Fitting a nanobody to a mixed surface on dephospho-CoA kinase

How does a binder cover greasy side chains when charged ones crowd around them? This largely helical site on dephospho-CoA kinase from a Candidatus Moranbacteria bacterium sets valines and phenylalanines among arginines and acidic residues, which are costly to bury without a partner.

Target: MYKEKIVIGLVGETGSGKDTVAHYLKRRYDVDLLRFSRPLKKTLELFFDQSSKEDQAWLYDVFKERFGEDVLHRGVVQYVAHHNGIMAINGMRMMMDLEFIRSFENSYIMYITAQQKLRWQRVTSRGEKSDDDQTFDEFKKFESTAETEKAIPKIGADADFVIKNEGSMDDLLWQVDDAMKAILKKHR

Starting nanobody: QVQLQESGGGLVQAGGSLRLSCAASGITFSRALLAWYRQTPGKQRERIAIIYSSGSAEYVDSVKGRFTISRDDAKNTMYLQMNSLIPEDTAVYYCNLFKYTFEGLLEFWGRGTQVTVSS

Backbone model:
């Protein structure tokens, strides 16, 4: 095998711009994007034309009860085994996701973040709520208590690269380019 | 050649304790995840505990608070401390080692050790 594999774990709070960074990595660096939930989505698509996030969450609960909370890592490692180059894995939410990414020798954690109030403002200004806009206090409580959110800052504290999305798009992408320059230099 | 060897099984009275060991040869625990499974006749093998390379551990509800998984990477040995045993814990217990690699999942199993809990 002549081509070196690289795995980048993407982690970021709601409203951080993590998906923007993920799409930039794909467009600019030809990075393969995948989510930890991809095996669930692919499984459901064997039976149905499309799958909802609710169905994927239900299927995860079924798999988790039978096979353990780390079951998705088993599916994701199969993708990693069959692909070359740089892969970005989106959707890190638990400390075990960090351990999964760190199990690969050529692995990096990229933490995309911004001040909590700024992230709240971005989320509420998008107008996607079915009810009233979420207050900042409700947003803070959700992030500190929800299982899907509360570990994100802890994972971010171990990151190789911290990207702060608090300015212009150019500032964001420059930080991503700087991180990628460092990664690529280590692997030629 | 990778080998996992369990020890410490046997017959114990309800309420008693046992400590299982799993020694590995031919592979190191570096970056490995380690687990204990058990199987009763006629049922599928069940993972009851897993310990990550960080030392963090997870348990199924039926053993939580009674069983403790641990690892000693320097000795290439994993342990399962089983306290407050009940007859429902009677099973063959298997050591499991797996690693996530760029080539896929690398997984090995021990031969198993019998644990029998008598009332």
């Amino acid at each position: 095998m002549y081509k070196e594999k690289i795995v980048i774990g993407l982690v970021g709070e709601t409203g951080s711009g993590k998906d923007t960074v993920a799409h930039y990595l794909k467009r600019r660096y030809d990075v393969d994007l995948l989510r930890f939930s991809r095996p669930l989505k692919k499984t459901l698509e064997l039976f149905f034309d499309q799958s909802s996030k609710e169905d994927q969450a239900w299927l995860y609960d079924v798999f988790k009860e039978r096979f353990g909370e780390d079951v998705l890592h088993r599916g994701v490692v199969q993708y990693v085994a069959h692909h070359n180059g740089i892969m970005a894995i989106n959707g890190m939410r638990m400390m075990m996701d960090l351990e999964f990414i760190r199990s690969f020798e050529n692995s990096y954690i990229m933490y995309i973040t911004a001040q909590q109030k700024l992230r709240w403002q971005r989320v509420t200004s998008r107008g996607e709520k079915s009810d009233d806009d979420q207050t900042f206090d409700e947003f803070k409580k959700f992030e500190s208590t929800a299982e899907t959110e509360k570990a994100i800052p802890k994972i971010g504290a171990d990151a190789d690269f911290v990207i702060k999305n608090e300015g212009s798009m150019d500032d964001l992408l420059w930080q991503v380019d700087d991180a990628m320059k460092a990664i690529l230099k280590k692997h030629r | 050649q990778v080998q996992l060897q369990e020890s410490g099984g046997g017959l114990v009275q309800a309420g008693g304790s046992l400590r299982l060991s799993c020694a590995a040869s031919g592979i190191t625990f570096s970056r490995a995840l380690l687990a204990w499974y058990r199987q009763t006749p006629g049922k599928q093998r069940e993972r009851i505990a897993i310990i990550y390379s960080s030392g963090s551990a997870e348990y199924v509800d039926s053993v939580k608070g009674r069983f403790t998984i641990s690892r000693d990477d320097a000795k290439n040995t994993m342990y399962l401390q089983m306290n407050s045993l009940i007859p429902e814990d009677t099973a063959v217990y298997y050591c499991n080692l797996f690693k996530y690699t760029f080539e896929g999942l690398l997984e090995f199993w021990g031969r198993g050790t019998q644990v029998t809990v008598s009332s």

All structures and binding effects here are computed estimates, untested by experiment. Numbering runs sequentially along each chain, without an antibody scheme. Every replacement is in the nanobody and is made on the running best, initially the starting design.

1. Y100Q replaces a CDR3 tyrosine that hydrogen-bonds to target D70 and rests against target H73, R74, V77, F100 and S103. Predicted affinity decreases sharply. The model finds no reliable placement for the variant, probably because a flexible amide covers this patch poorly compared with an aromatic ring.

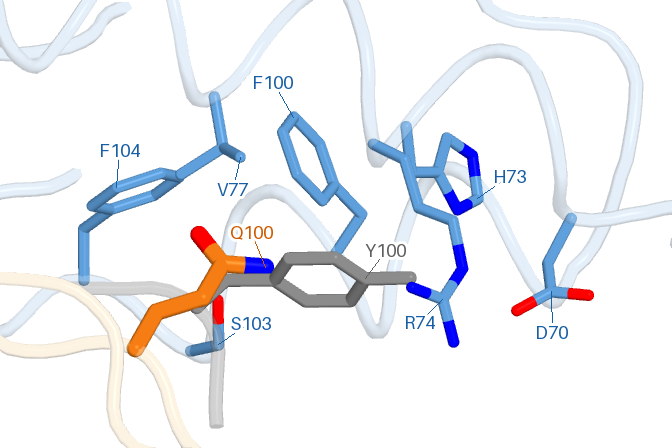
Y100Q on the earlier pose near target H73, V77 and F100, with the old side chain gray, the new orange and target residues blue. In every panel, a dashed line is a polar contact in that particular model; the text goes by what most predictions agree on, which may be fewer bonds.

2. This variant combines L33Y, F98I and F102L. In CDR1, L33 has no lasting contact; in CDR3, F98 grazes target D70 and R74, while F102 touches target K5, V7, V80, F104 and N106. The trio is predicted to improve binding and becomes the running best. Y33 hydrogen-bonds to the backbone of target E99 and F100, I98 remains peripheral, and L102 keeps a backbone bond to target K5 while losing target V7 and V80. The new bonds may help, though no replacement is isolated.

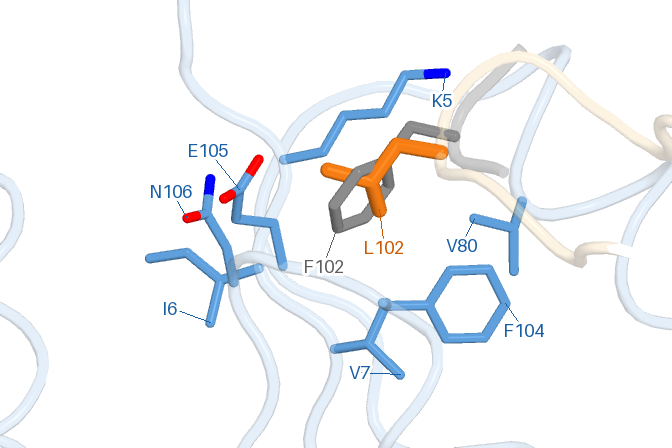
F102L beside target K5, V7, V80 and F104.

3. Y33G, L102I and G104Q alter the tyrosine bonded to target backbone, the leuc beside target K5 and a glycine skimming target V77 and A81. The calculation strongly disfavors the variant and cannot place it with confidence. Losing the tyrosine or crowding the CDR3 loop could each be responsible.

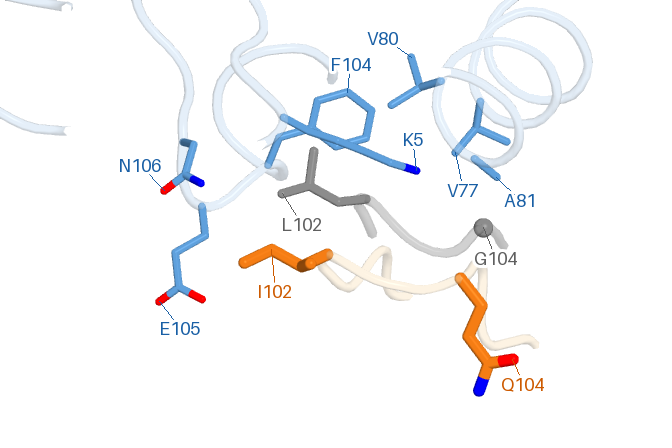
L102I and G104Q on the earlier pose, near target K5, V77 and A81.

4. Y33A comes with E103S and E107D in CDR3, where E103 brushes target A81 and E107 forms a salt bridge with target R74. These are expected to reduce affinity. The pose shifts, A33 touches target M96 and E99 without the tyrosine's hydrogen bonds, and S103 gains a backbone bond to target R74. D107, perhaps too short, loses its bridge, and the link from binder R47 to target D70 also disappears.

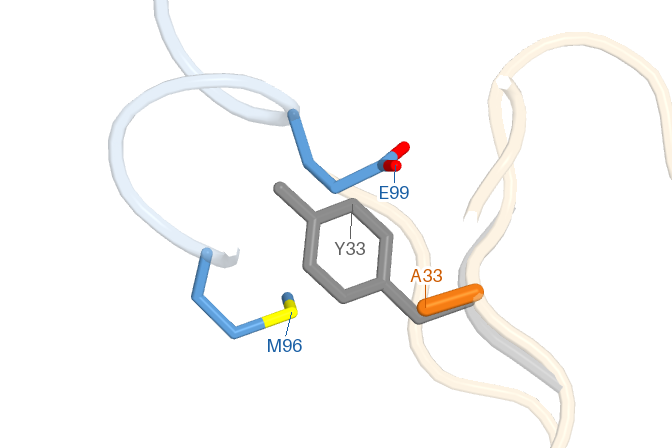
Y33A near target M96 and E99, with the old binder laid onto the new pose.

5. E58N changes a CDR2 glutamate lying close to target E69. Predicted affinity increases, and this variant becomes the running best. N58 touches and hydrogen-bonds to target E69, so the likely explanation is that a neutral amide turns repulsion between two acids into an attraction.

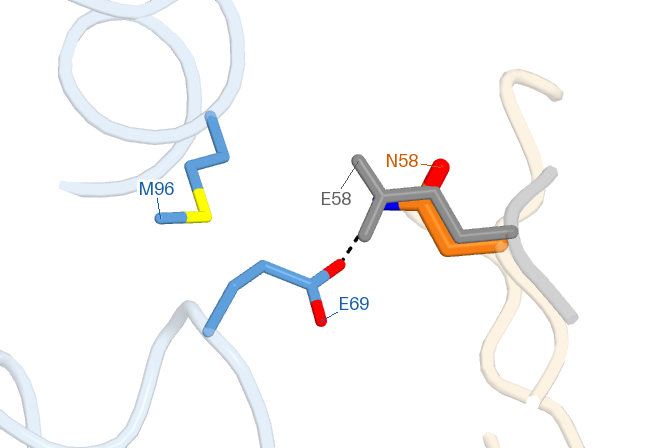
E58N beside target E69 and M96.

6. Next are S54N, Y100M and T101M. S54 in CDR2 hydrogen-bonds to target E99, Y100 covers target H73, V77, F100 and F104, and T101 grazes target V77 and F104. The variant is far less likely to bind, by the model, and has no dependable pose. Methionine may lack the flat face this patch suits, although the other replacements could contribute.

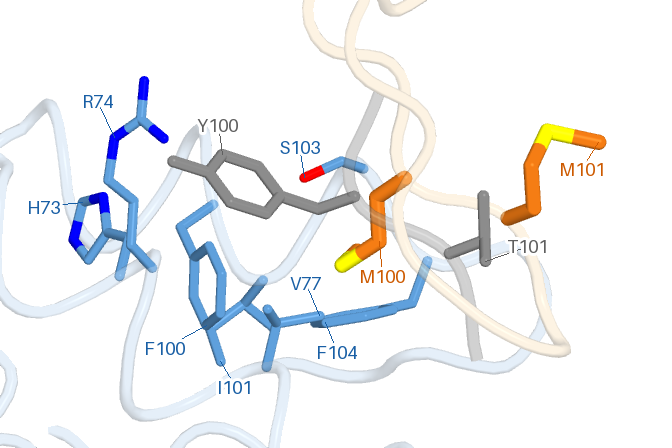
Y100M and T101M on the earlier pose, near target V77, F100 and F104.

7. R31E reverses the charge of a CDR1 residue resting against target S103. It is predicted to impair binding severely, and the modeled complex becomes uncertain. A plausible cause is that the new acid is unwelcome near target E99 and E105.

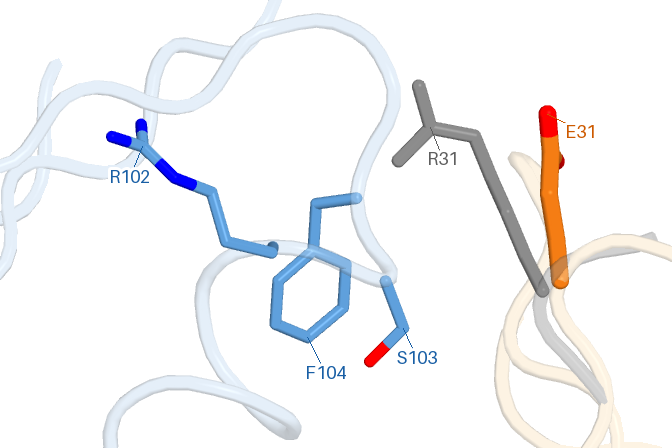
R31E on the earlier pose, beside target R102, S103 and F104.

8. Y100H puts a smaller, more polar ring where tyrosine meets target H73, V77, F100 and F104. The calculation strongly disfavors it. Histidine keeps most of those neighbors and hydrogen-bonds to target S103, but loses target H73. The added bond apparently cannot compensate for poorer nonpolar coverage.

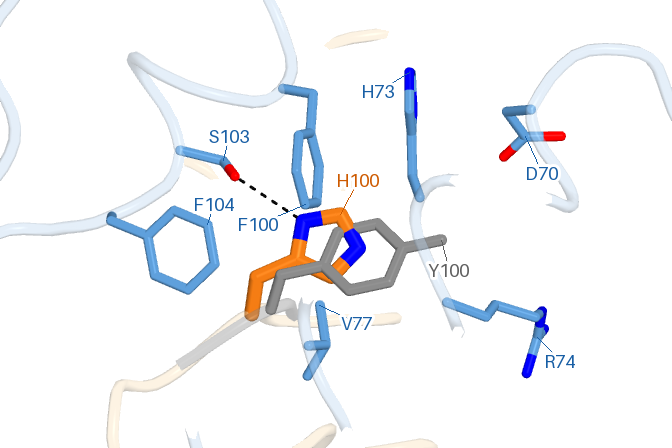
Y100H among target H73, V77, F100 and S103.

9. I50V, Y100W and L102F change a CDR2 residue grazing target D70, the tyrosine over target V77 and F100, and the leucine against target K5, F104 and N106. Predicted affinity decreases steeply. V50 has no stable contact, yet W100 spreads to target D70 and R74, and F102 reaches target I6, V7 and V80. These broader contacts do not explain the loss.

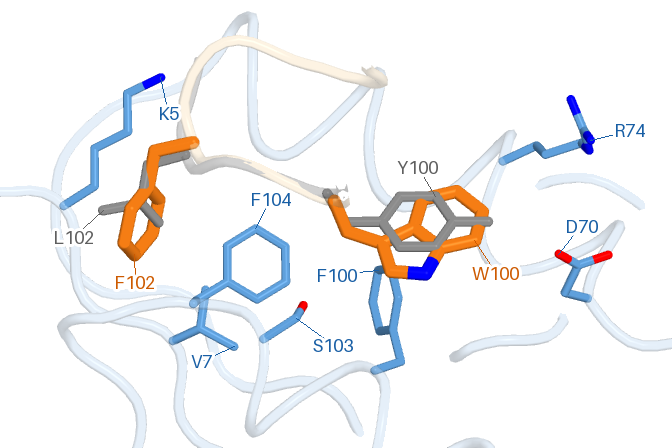
L102F and Y100W near target K5, V7, R74 and F100.

10. R31Q, Y52K and E107D replace residues that respectively touch target S103, touch target E99 from CDR2, and pair with target R74. The combination is expected to reduce affinity greatly. No trustworthy pose emerges. Shortening the acid may again break its salt bridge, but the three effects cannot be separated.

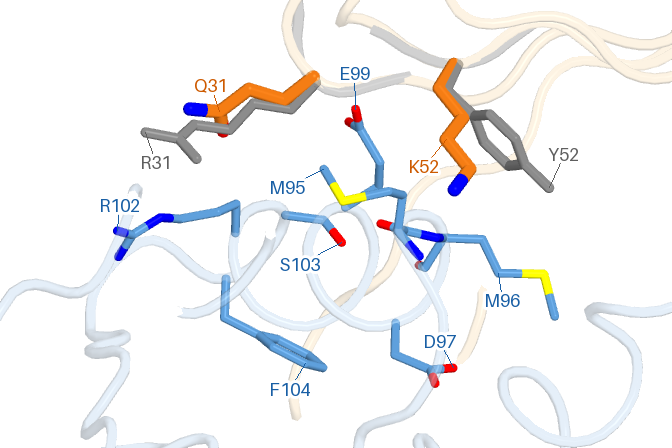
Y52K and R31Q on the earlier pose, near target E99 and S103.

11. R31H and Y52I, at positions touching target S103 and E99 respectively, accompany Y100F over target V77 and F100. Predicted affinity is about unchanged, so the running best stays. H31 hydrogen-bonds to target E99 as binder S54 lets go of it, I52 meets target M96 and E99, and F100 retains the tyrosine's neighbors. This suggests that the six-membered ring matters more than its hydroxyl.

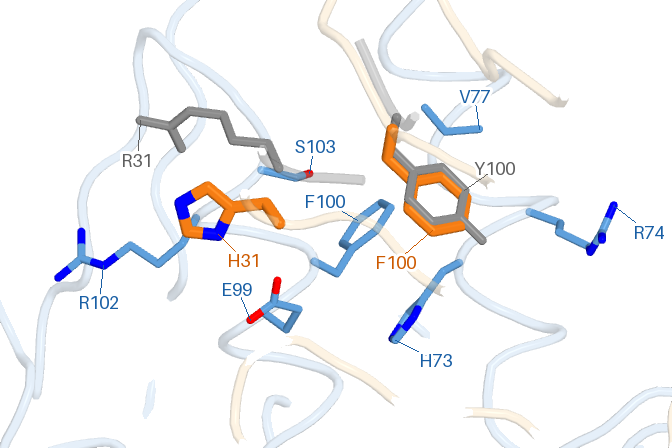
Y100F and R31H near target V77, E99, F100 and S103.

12. I50L reshapes the side chain that only brushes target D70. The calculation shows no clear preference, and the running best is retained. Leucine is just as marginal a contact, which probably explains the tolerance, although binder N58 loses its hydrogen bond to target E69.

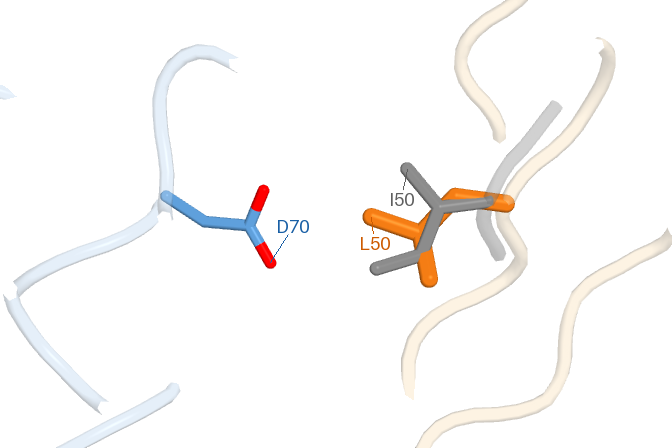
I50L beside target D70.

13. This variant carries S53A, I98F and L102D. S53 in CDR2 hydrogen-bonds to target E99, I98 grazes target R74, and L102 lies against target K5, F104 and N106. It is favored by the calculation and becomes the running best. A53 bonds to target E99 through its backbone, and the restored F98 stays peripheral. D102 keeps the backbone bond to target K5 and adds a bond to the backbone of target E105. That may outweigh the proximity of two acids, though credit belongs to the set.

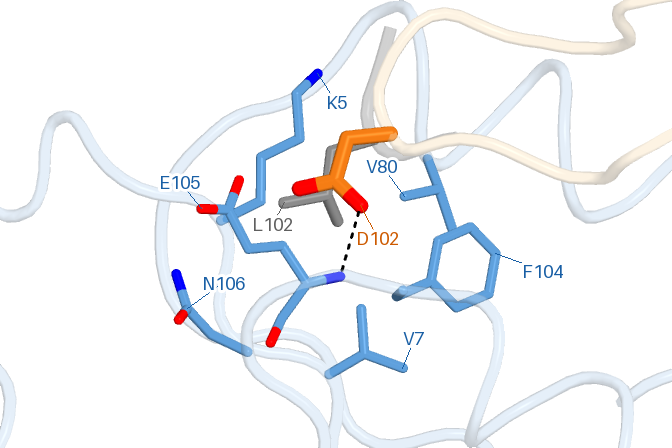
L102D beside target K5, F104 and E105.

14. Y100D, D102Q and E103D alter the ring on target H73, R74, V77 and F100, the aspartate bonded to target K5 and E105, and the glutamate skimming target A81. They are predicted to impair binding heavily, leaving the pose unresolved. Putting a charge against the nonpolar patch is a likely contributor.

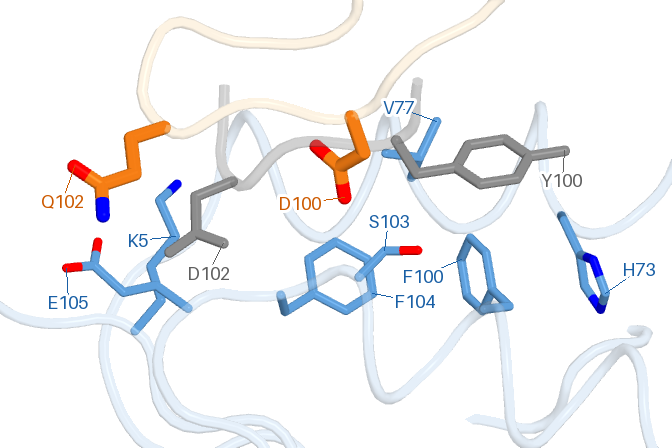
Y100D and D102Q on the earlier pose, near target K5, F100 and E105.

15. S54T, Y100S and E107K change the serine bonded to target E99, the tyrosine over target V77 and F100, and the acid paired with target R74. By the model, this variant is much less likely to bind, and its placement is unreliable. Serine would leave the patch uncovered, while lysine would face a like charge.

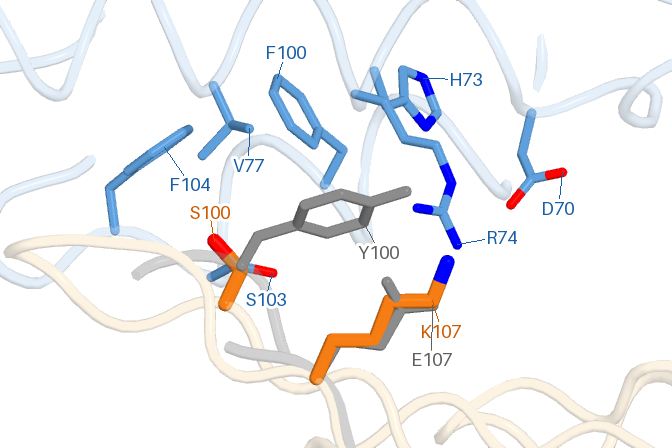
Y100S and E107K on the earlier pose, near target R74, V77 and F100.

16. S54R replaces a serine that bonds to target E99 through both side chain and backbone. Expected affinity holds roughly level, and the running best stands. Arginine keeps the backbone bond and lies along target M95 and E99 without forming a salt bridge, perhaps trading one modest contact for another.

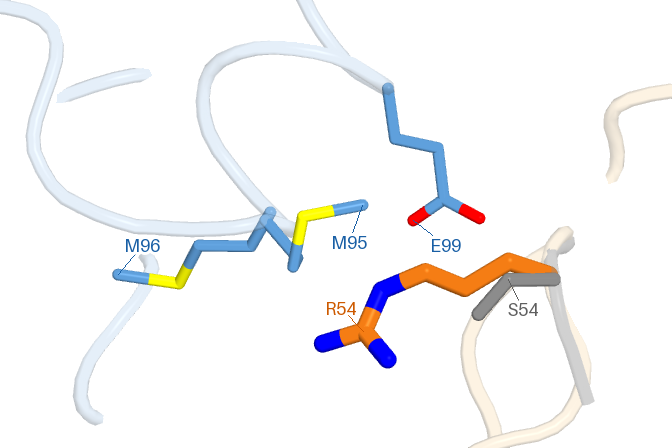
S54R beside target M95, M96 and E99.

The best design overall is variant 13, carrying L33Y, S53A, E58N and L102's aspartate, or F102D relative to the start. It has a confidently modeled interface and is predicted to bind far better than the starting nanobody.

Final nanobody: QVQLQESGGGLVQAGGSLRLSCAASGITFSRAYLAWYRQTPGKQRERIAIIYASGSANYVDSVKGRFTISRDDAKNTMYLQMNSLIPEDTAVYYCNLFKYTDEGLLEFWGRGTQVTVSS

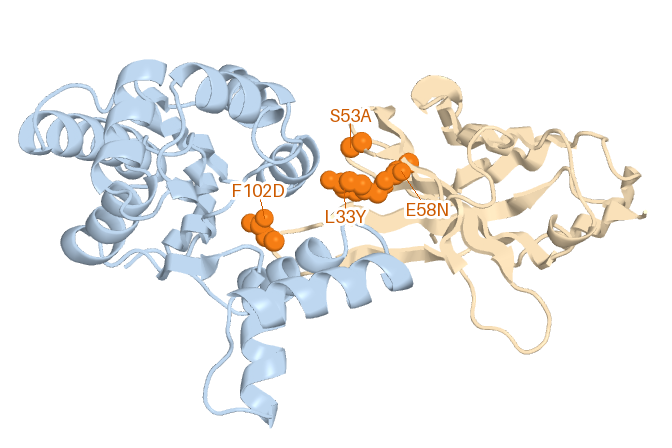
The final complex, with the target pale blue, the binder pale orange and side chains that differ from the start as orange spheres.

The predictions favor tyrosine at binder position 100, covering target H73, R74, V77 and F100. Phenylalanine appears tolerable, but glutamine and histidine are strongly disfavored, as is every combination carrying another residue there. Binder position 102 accepts varied side chains while its backbone holds target K5, with aspartate in the best design.

Around this core, the model prefers polar partners: binder Y33 and the backbone at 53 and 54 for target E99, neutral N58 for target E69, and E107 for target R74. In the framework, R47 pairs with target E69 and D70, and Q44 bonds to target R66, though neither was varied. The calculations argue against glutamate at binder positions 31 and 58 and, less directly, against shrinking Y33 or shortening or reversing the acid at 107.